# Shaping a minibinder against FabZ

FabZ from Chloroflexus aggregans is a 3-hydroxyacyl-[acyl-carrier-protein] dehydratase, an enzyme of bacterial fatty acid synthesis. The site considered here combines its N-terminal helix, a neighbouring strand, and a second helix with the loop that follows it.

Target sequence: MLSIQEIMALIPHRYPFLLVDRIVELEPGVRAVGEKLVSANEPYFQGHFPGNPIMPGVLILEALAQTGAVAALSLPEHAGKLVLFAGIDGARFKRVVRPGDTLRLEVQLERMRRGIGKGQARATVADQLACEAELLFAVTDPTK

Starting binder, 64 residues: DELEKKIKKQAKELLKEAAKRGFDYVKPERKVLNGKKMVWFAFGNKKDPFKRGAALMPVSELKN

The two are predicted to dock like this:
């Protein structure tokens, strides 16, 4: 499995925008399963919503994207690059995610072509679907 | 022994490409993921501890 230190070597995201705590399954360039422990002290709960903490659906999508980025950027040819959204299709949010939940974040990558790729993404809490989407992304060289 | 030679050779090749992005050293480490033997290649920069990179490769894909 990959620890948070290993994740930080693969992707550039940092507190407060690093949303994956560990990687429990990884096939480089193909698939990753991450975990996020949703905690009451996360900064976005201050505003979303006062007195009623709910993880924003768009941040579940971001956590899924970071999980997919681990799978993509673990390939040697992509070391040190960035992954940017190119699109999000068919996003569905099936249950509310709250402090105390553990998100299981699964992303299956399709074959990448010229640094453009697509991933099938699913987030679950206790084996219940919370979010699903198709993610389009570009792998880019930050030195350009 | 023979595996170590393959790892060192691959690390040198990967560092040549990673150097284009500002990395100047690599530390390989053997790793097992999903029951599969892998090598973790950690890239860094001696003058910038915040500059970090990595790559992961199955042992079966190392070249002789």
């Amino acid at each position: 499995m990959l620890s948070i230190q290993e994740i930080m070597a693969l992707i550039p995201h940092r507190y407060p925008f690093l949303l994956v705590d560990r990687i429990v399954e990884l096939e480089p360039g193909v698939r990753a399963v991450g975990e996020k422990l949703v905690s009451a002290n996360e900064p976005y709960f201050q505003g979303h919503f006062p007195g009623n903490p709910i993880m924003p659906g768009v941040l579940i999508l971001e956590a899924l994207a970071q999980t997919g980025a681990v799978a993509a950027l673990s390939l040697p040819e992509h070391a040190g690059k960035l992954v940017l959204f190119a699109g999000i299709d068919g996003a569905r949010f099936k249950r509310v995610v709250r402090p105390g939940d553990t998100l299981r974040l699964e992303v299956q990558l399709e074959r990448m072509r010229r640094g453009i790729g697509k991933g099938q993404a699913r987030a679950t809490v206790a084996d219940q679907l919370a979010c699903e989407a198709e993610l389009l992304f570009a792998v880019t060289d930050p030195t350009k | 022994d023979e595996l170590e030679k393959k790892i060192k050779k691959q690390a040198k090749e990967l560092l040549k490409e990673a150097a284009k992005r500002g990395f100047d050293y690599v530390k390989p480490e053997r790793k097992v993921l999903n029951g599969k033997k892998m090598v973790w290649f950690a890239f860094g920069n001696k003058k910038d501890p915040f500059k970090r990179g990595a790559a992961l490769m199955p042992v079966s894909e190392l070249k002789n």

Every structure and every verdict on binding here comes from computation, and none from measurement.

## The binder's strands and the target's N-terminal region

Should Leu33Ala be adopted, the target is predicted to be held about equally tightly. Leu33, in the binder's first strand, rests against target Met1 and Leu26, whereas alanine only grazes Leu26. New contacts elsewhere, including a hydrogen bond from binder Lys31 to the backbone of target Met1, may offset the loss. The starting design remains the running best.

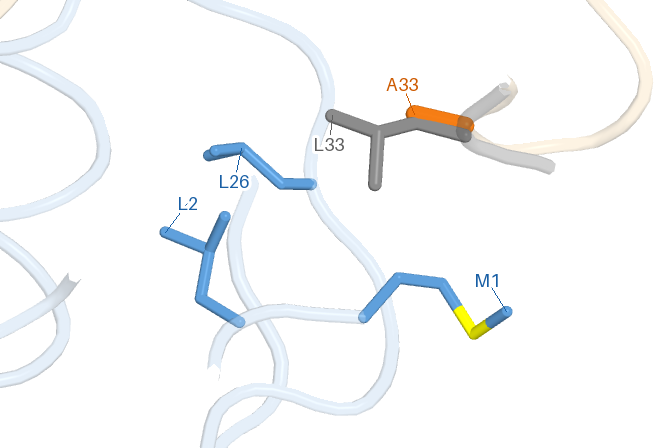
Leu33Ala beside target Met1, Leu2 and Leu26, with the old side chain gray, the new one orange and target residues blue. Here and below, any dashes link polar atoms that lie close in one sampled model; the text counts only contacts that most of the models share.

With Phe50Asp, predicted binding improves. The phenylalanine sits in a binder loop and has no lasting contact with the target. Aspartate just reaches target Arg14, and binder Arg52 gains packing against target Met8. Trading an unused hydrophobic ring for a negative charge near an arginine plausibly helps, though the contact is marginal. The swap is carried forward.

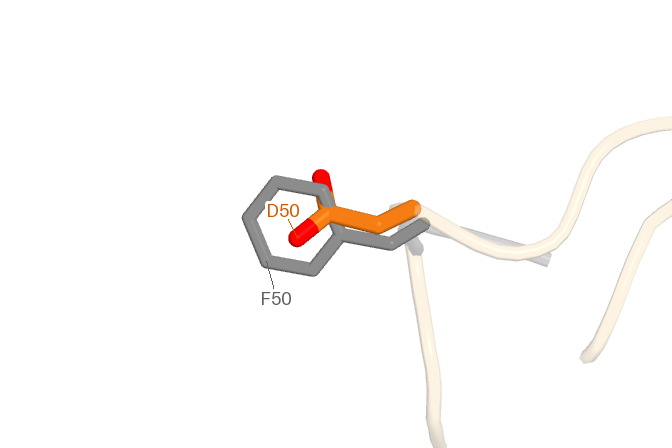
Phe50Asp, with no target residue near enough to be drawn.

Adding Ala54Pro/Ala55Met to the binder should make binding far weaker. In the binder's third strand, Ala54 makes a backbone hydrogen bond with target Ala9 and nestles against Ala9 and Leu10, while Ala55 meets target Pro76. The variant cannot be placed reliably on the target. Proline lacks an amide hydrogen and often disrupts strands, but this pair does not separate the two effects. Both swaps are dropped.

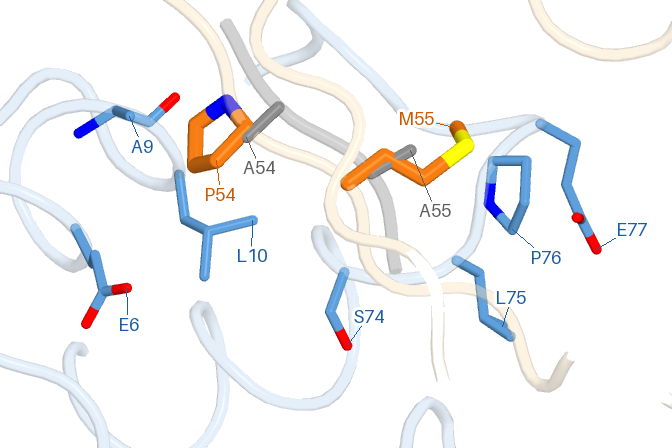
Ala54Pro/Ala55Met laid onto the earlier design's pose, near target Ala9, Leu10 and Ser74 through Glu77.

In the Gly53Ala variant, the modelled interaction is strengthened. Gly53, also in the binder's third strand, brushes target Ala9, and alanine adds faint contact with target Ala79 and Gly80. Binder Leu56 meanwhile loses its packing against target Leu26. The methyl group may fill a little space or stiffen the strand, although such light contacts explain little. Ala53 joins Asp50 in the running best.

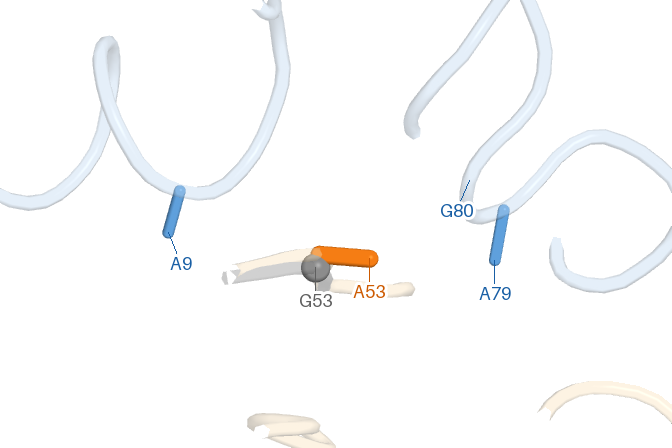
Gly53Ala beside target Ala9, Ala79 and Gly80.

## The binder's helix and the target's loop

Upon Leu14Asn/Arg30Pro, the complex is expected to form more readily. In the binder's helix, Leu14 only skims target Pro76, but asparagine settles against it. Position 30, in the first strand, makes no steady target contact before or after. Binder Glu17, Lys31 and Phe43 gain packing against target Glu77, Leu2 and Ala79 respectively, while binder Arg52 gives up contacts with target Gln5 and Met8 and no longer lies near the like-charged Arg14. The binder may be seating itself better against the loop, though neither swap can be credited alone. Both are carried forward.

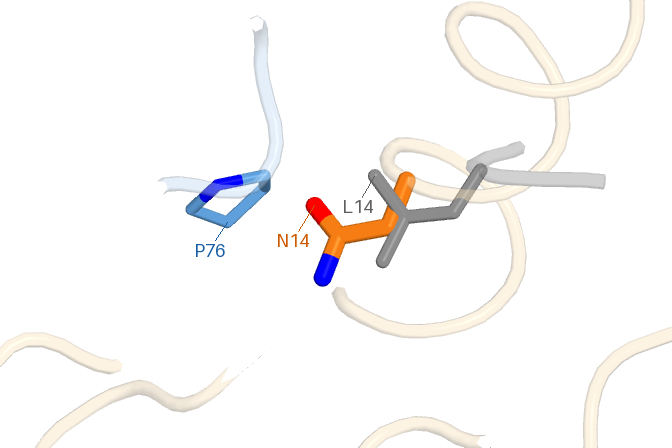
Leu14Asn beside target Pro76.

Should Arg21Met be adopted, the predicted hold on the target is weaker. From the binder's helix, Arg21 forms a salt bridge with target Asp141 and a hydrogen bond to the backbone of target Ala79. Methionine lies against target Lys81, Asp141 and Pro142 but supplies neither polar interaction. Those bonds apparently outweigh any repulsion between the arginine and target Lys81, and Arg21 stays.

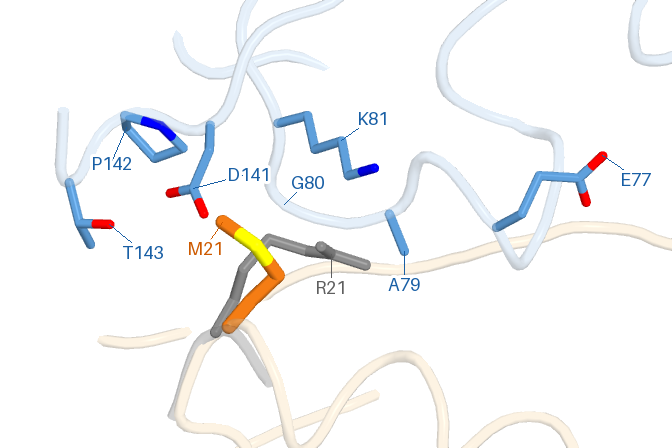
Arg21Met among target residues including Ala79, Lys81, Asp141 and Pro142.

## The binder's third strand

With Ala55Val, computed binding weakens sharply. Where alanine meets only target Pro76, valine touches Ser74, Leu75, Pro76 and Ala79, and binder Leu56 loses its packing against target Leu26. More contact need not mean a better fit: the branched side chain probably crowds a tight space. The swap is rejected.

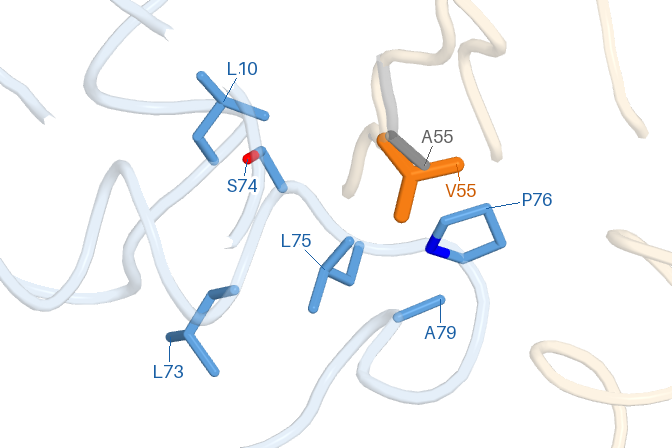
Ala55Val among target residues including Ser74, Leu75, Pro76 and Ala79.

Adding Ala55Glu/Leu56Ile should make binding much weaker. Binder Leu56 normally rests on target Leu26 and Pro28 and shares a backbone hydrogen bond with target Ser74. No trustworthy arrangement emerges for this variant, so its contacts are unknown. Burying a charge at position 55 could be costly, as could altered branching at 56, and neither swap is kept.

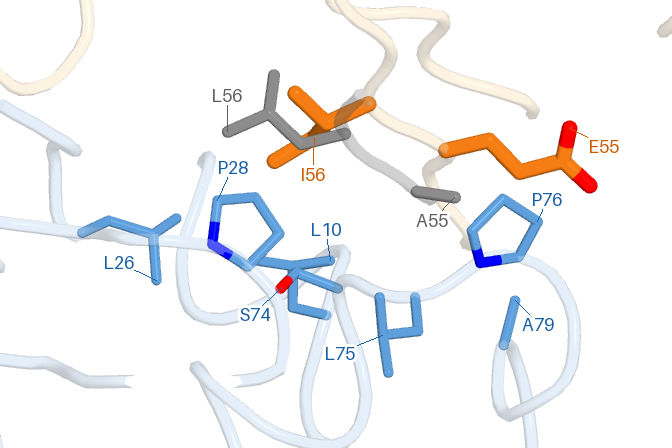
Ala55Glu/Leu56Ile near target residues including Leu26, Pro28, Ser74 and Pro76.

In the Ala55Met variant, the predicted interaction is greatly weakened. Methionine still meets target Pro76, but the binder's helix loses packing along the target loop: Asn14 with Pro76, Glu17 with Glu77, and Arg21 with Gly80. The longer side chain seems to prop the surfaces apart, and it is dropped. It may also have contributed to the earlier result for Ala54Pro/Ala55Met.

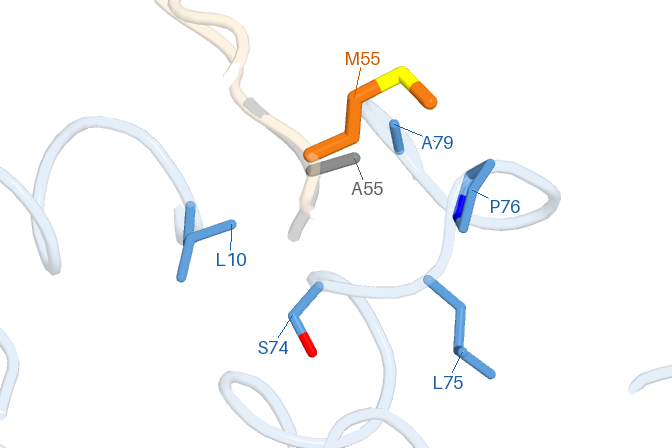
Ala55Met beside target Leu10, Ser74, Leu75, Pro76 and Ala79.

Upon Ala54Lys, the complex is predicted to form far less readily. Lysine keeps the backbone hydrogen bond and packing with target Ala9 but loses target Leu10. Binder Glu17 parts from target Glu77, and binder Arg21 loses its salt bridge while gaining hydrogen bonds to the target loop's backbone. A long, charged side chain appears ill suited to this small hydrophobic patch, so alanine stays.

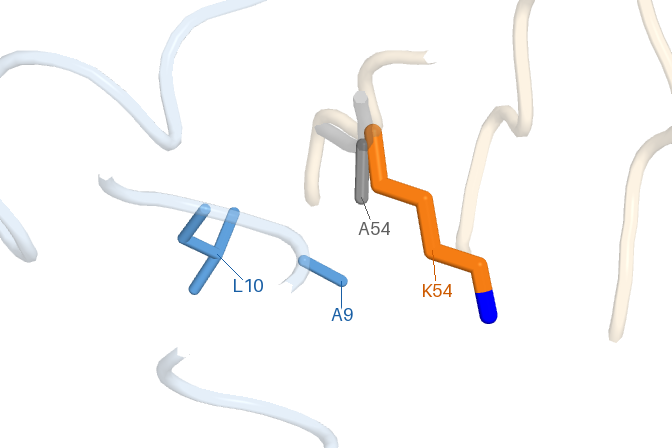
Ala54Lys beside target Ala9 and Leu10.

Should Ala55Trp be adopted, the target is expected to be held much more weakly. The ring reaches target Ala79 as well as Pro76, yet the binder's helix sheds the same packing as with methionine. The swap is discarded. Branched, flexible and aromatic replacements all fare badly here, which points to size as the likely limit.

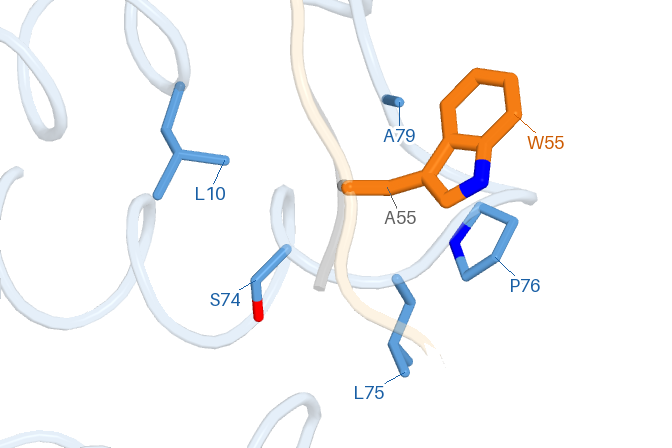
Ala55Trp beside target Leu10, Ser74, Leu75, Pro76 and Ala79.

With Ala53Gly, predicted binding holds roughly steady. Restoring glycine removes the faint contacts with target Ala79 and Gly80 and leaves the one with Ala9. The earlier advantage of alanine is not evident once Asn14 and Pro30 are present, suggesting that a swap's value depends on its background. The running best keeps Ala53.

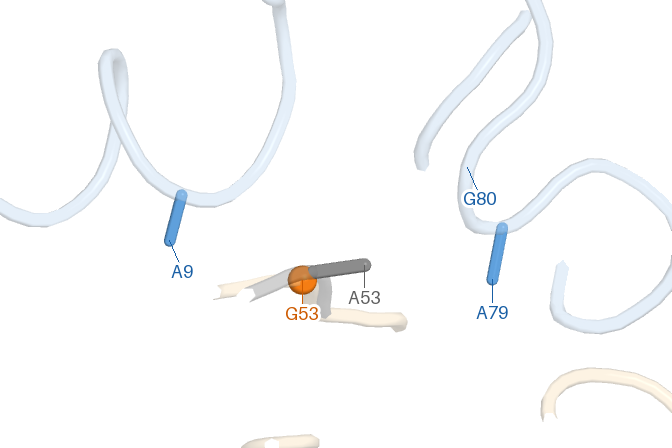
Ala53Gly beside target Ala9, Ala79 and Gly80.

## The flanks of the interface

Adding Glu17Asp/Phe23Arg should make binding weaker. Glu17, in the binder's helix, lies along target Glu77, and Phe23, in the following loop, covers target Gly80. The shorter aspartate only grazes target Pro76 and Glu77, and arginine scarcely reaches Gly80, which also loses its packing with binder Arg21. Looser coverage of the target loop is a plausible cause, with each swap's share unknown. Neither is kept.

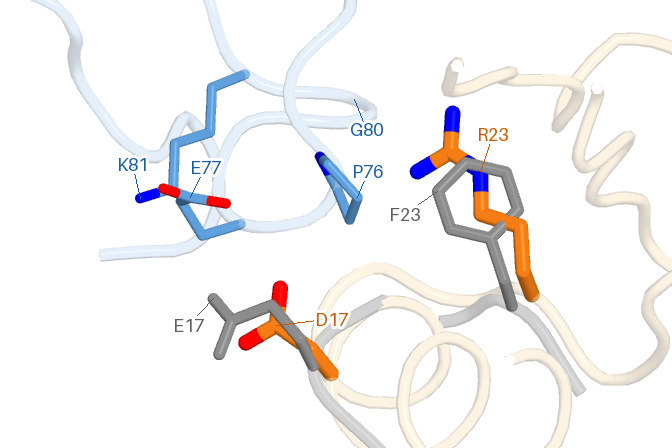
Glu17Asp/Phe23Arg beside target Pro76, Glu77, Gly80 and Lys81.

In the Leu33Phe/Ala53Gln variant, the computed interaction is severely weakened. Phenylalanine keeps leucine's partners and spreads onto target Leu2, Ile23, Val24 and Glu25. Glutamine replaces alanine's light touches with hydrogen bonds to the backbones of target Ala9, Leu10 and Gly80. However, binder Phe23, Lys31 and Met38 lose their packing against target Gly80, Leu2 and Pro28 respectively. Added bulk at either position may disturb the wider fit, and the pair is rejected.

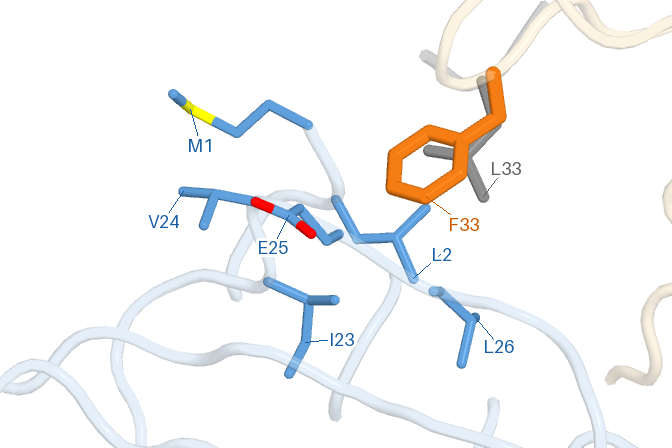
Leu33Phe beside target Met1, Leu2 and Ile23 through Leu26.

Upon Asn34Ser, the complex is expected to form about as readily. From a binder loop, Asn34 hydrogen-bonds to the backbone of target Val24 and leans on Glu25. Serine preserves the bond without the packing, which suggests that the packing adds little. Asn34 remains in the running best.

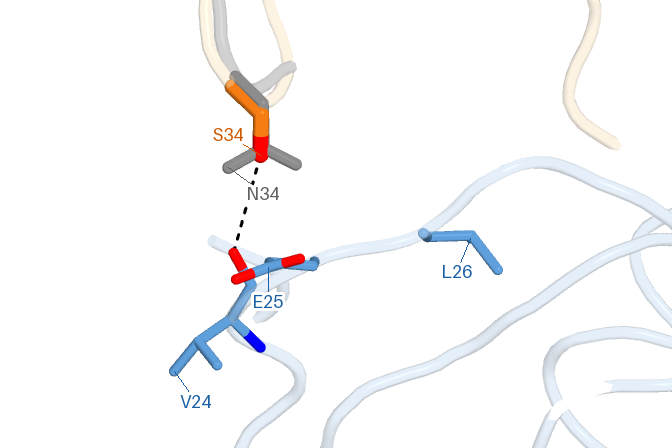
Asn34Ser beside target Val24, Glu25 and Leu26.

Should Glu17Lys/Phe23Glu be adopted, the predicted grip on the target is far weaker. Lysine might seem a natural partner for target Glu77, but it hardly reaches that residue, and glutamate at 23 loses the ring's contact with target Gly80. Binder Asn14 and Arg21 also lose packing against target Pro76 and Lys81 respectively. Matching charges on paper apparently cannot make up for the lost fit, and both swaps are dropped.

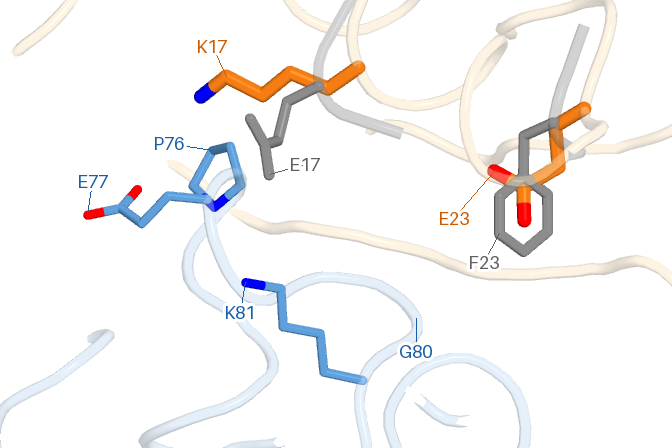
Glu17Lys/Phe23Glu beside target Pro76, Glu77, Gly80 and Lys81.

## The binder's aromatic side chains

With Phe23Ile, modelled binding weakens. Isoleucine is hydrophobic too, but it makes no stable contact where phenylalanine covers target Gly80. Glycine leaves its backbone exposed, and a broad, flat ring probably suits that surface. This swap isolates position 23 and suggests that losing the ring contributed to both earlier pairs that changed it. Phe23 stays.

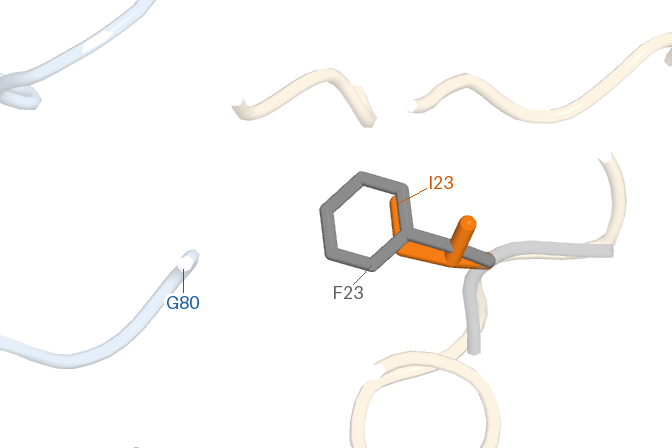
Phe23Ile beside target Gly80.

Adding Phe43Trp should make binding far weaker. Either ring, projecting from the binder's second strand, meets target Ala79. With tryptophan, however, binder Asn14, Glu17 and Arg21 lose the same packing along the target loop as with methionine or tryptophan at position 55. Excess bulk again seems to wedge the helix away, and the swap is rejected.

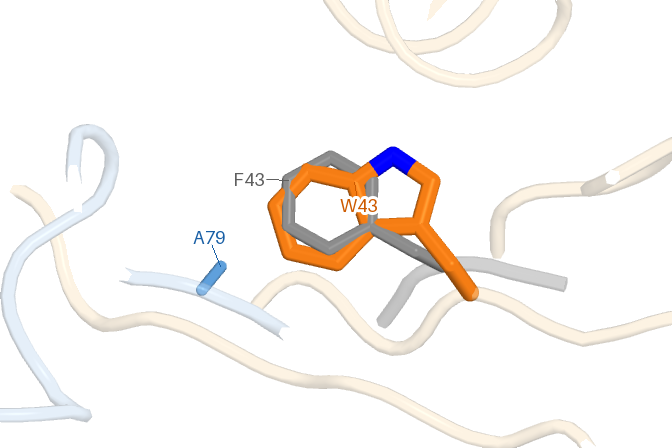
Phe43Trp beside target Ala79.

In the Trp40Phe variant, the predicted interaction is essentially preserved. Trp40, also in the binder's second strand, covers target Glu6, Ala9 and Leu10. Phenylalanine retains Glu6 and Leu10, while binder Arg52 picks up Ala9 and a hydrogen bond to the backbone of target Gln5. A smaller ring appears sufficient but brings no clear gain, so Trp40 is retained.

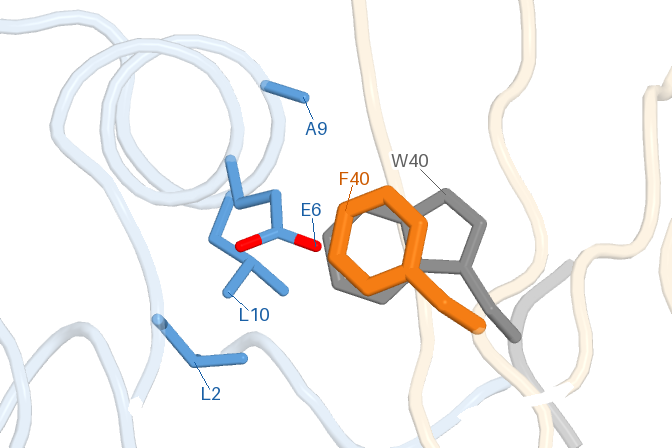
Trp40Phe beside target Leu2, Glu6, Ala9 and Leu10.

## The whole interface

The best design overall carries Leu14Asn/Arg30Pro/Phe50Asp/Gly53Ala. It is predicted to bind far better than the starting design, and its interface is modelled with confidence.

Final sequence: DELEKKIKKQAKENLKEAAKRGFDYVKPEPKVLNGKKMVWFAFGNKKDPDKRAAALMPVSELKN

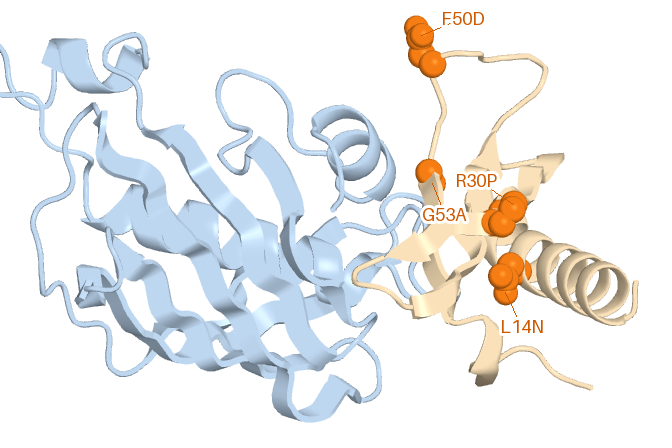
The final complex, with the target pale blue, the binder pale orange and side chains that differ from the start as orange spheres.

The predictions favor a binder whose third strand lies close against FabZ. Binder Ala54 and Leu56 make backbone hydrogen bonds with target Ala9 and Ser74, and alanine is preferred at both 54 and 55 over every replacement tried. Either alanine or glycine serves at 53 in the final background.

Along the target loop, they favor binder Asn14 and Glu17 against Pro76 and Glu77, although neither position is varied alone. They also favor arginine at 21, bridging target Ala79 and Asp141, and phenylalanines at 23 and 43, against target Gly80 and Ala79. Aspartate is preferred to phenylalanine at 50, and Pro30 comes along with no separately established role. The other side is more forgiving, accepting leucine or alanine at 33, asparagine or serine at 34, and tryptophan or phenylalanine at 40.

The changes to avoid, by these predictions, are enlarging binder positions 43, 54 or 55, removing the polar bonds of Arg21, and giving up the ring at 23. Extra local contacts appear to be a poor trade when they cost packing across the rest of the interface.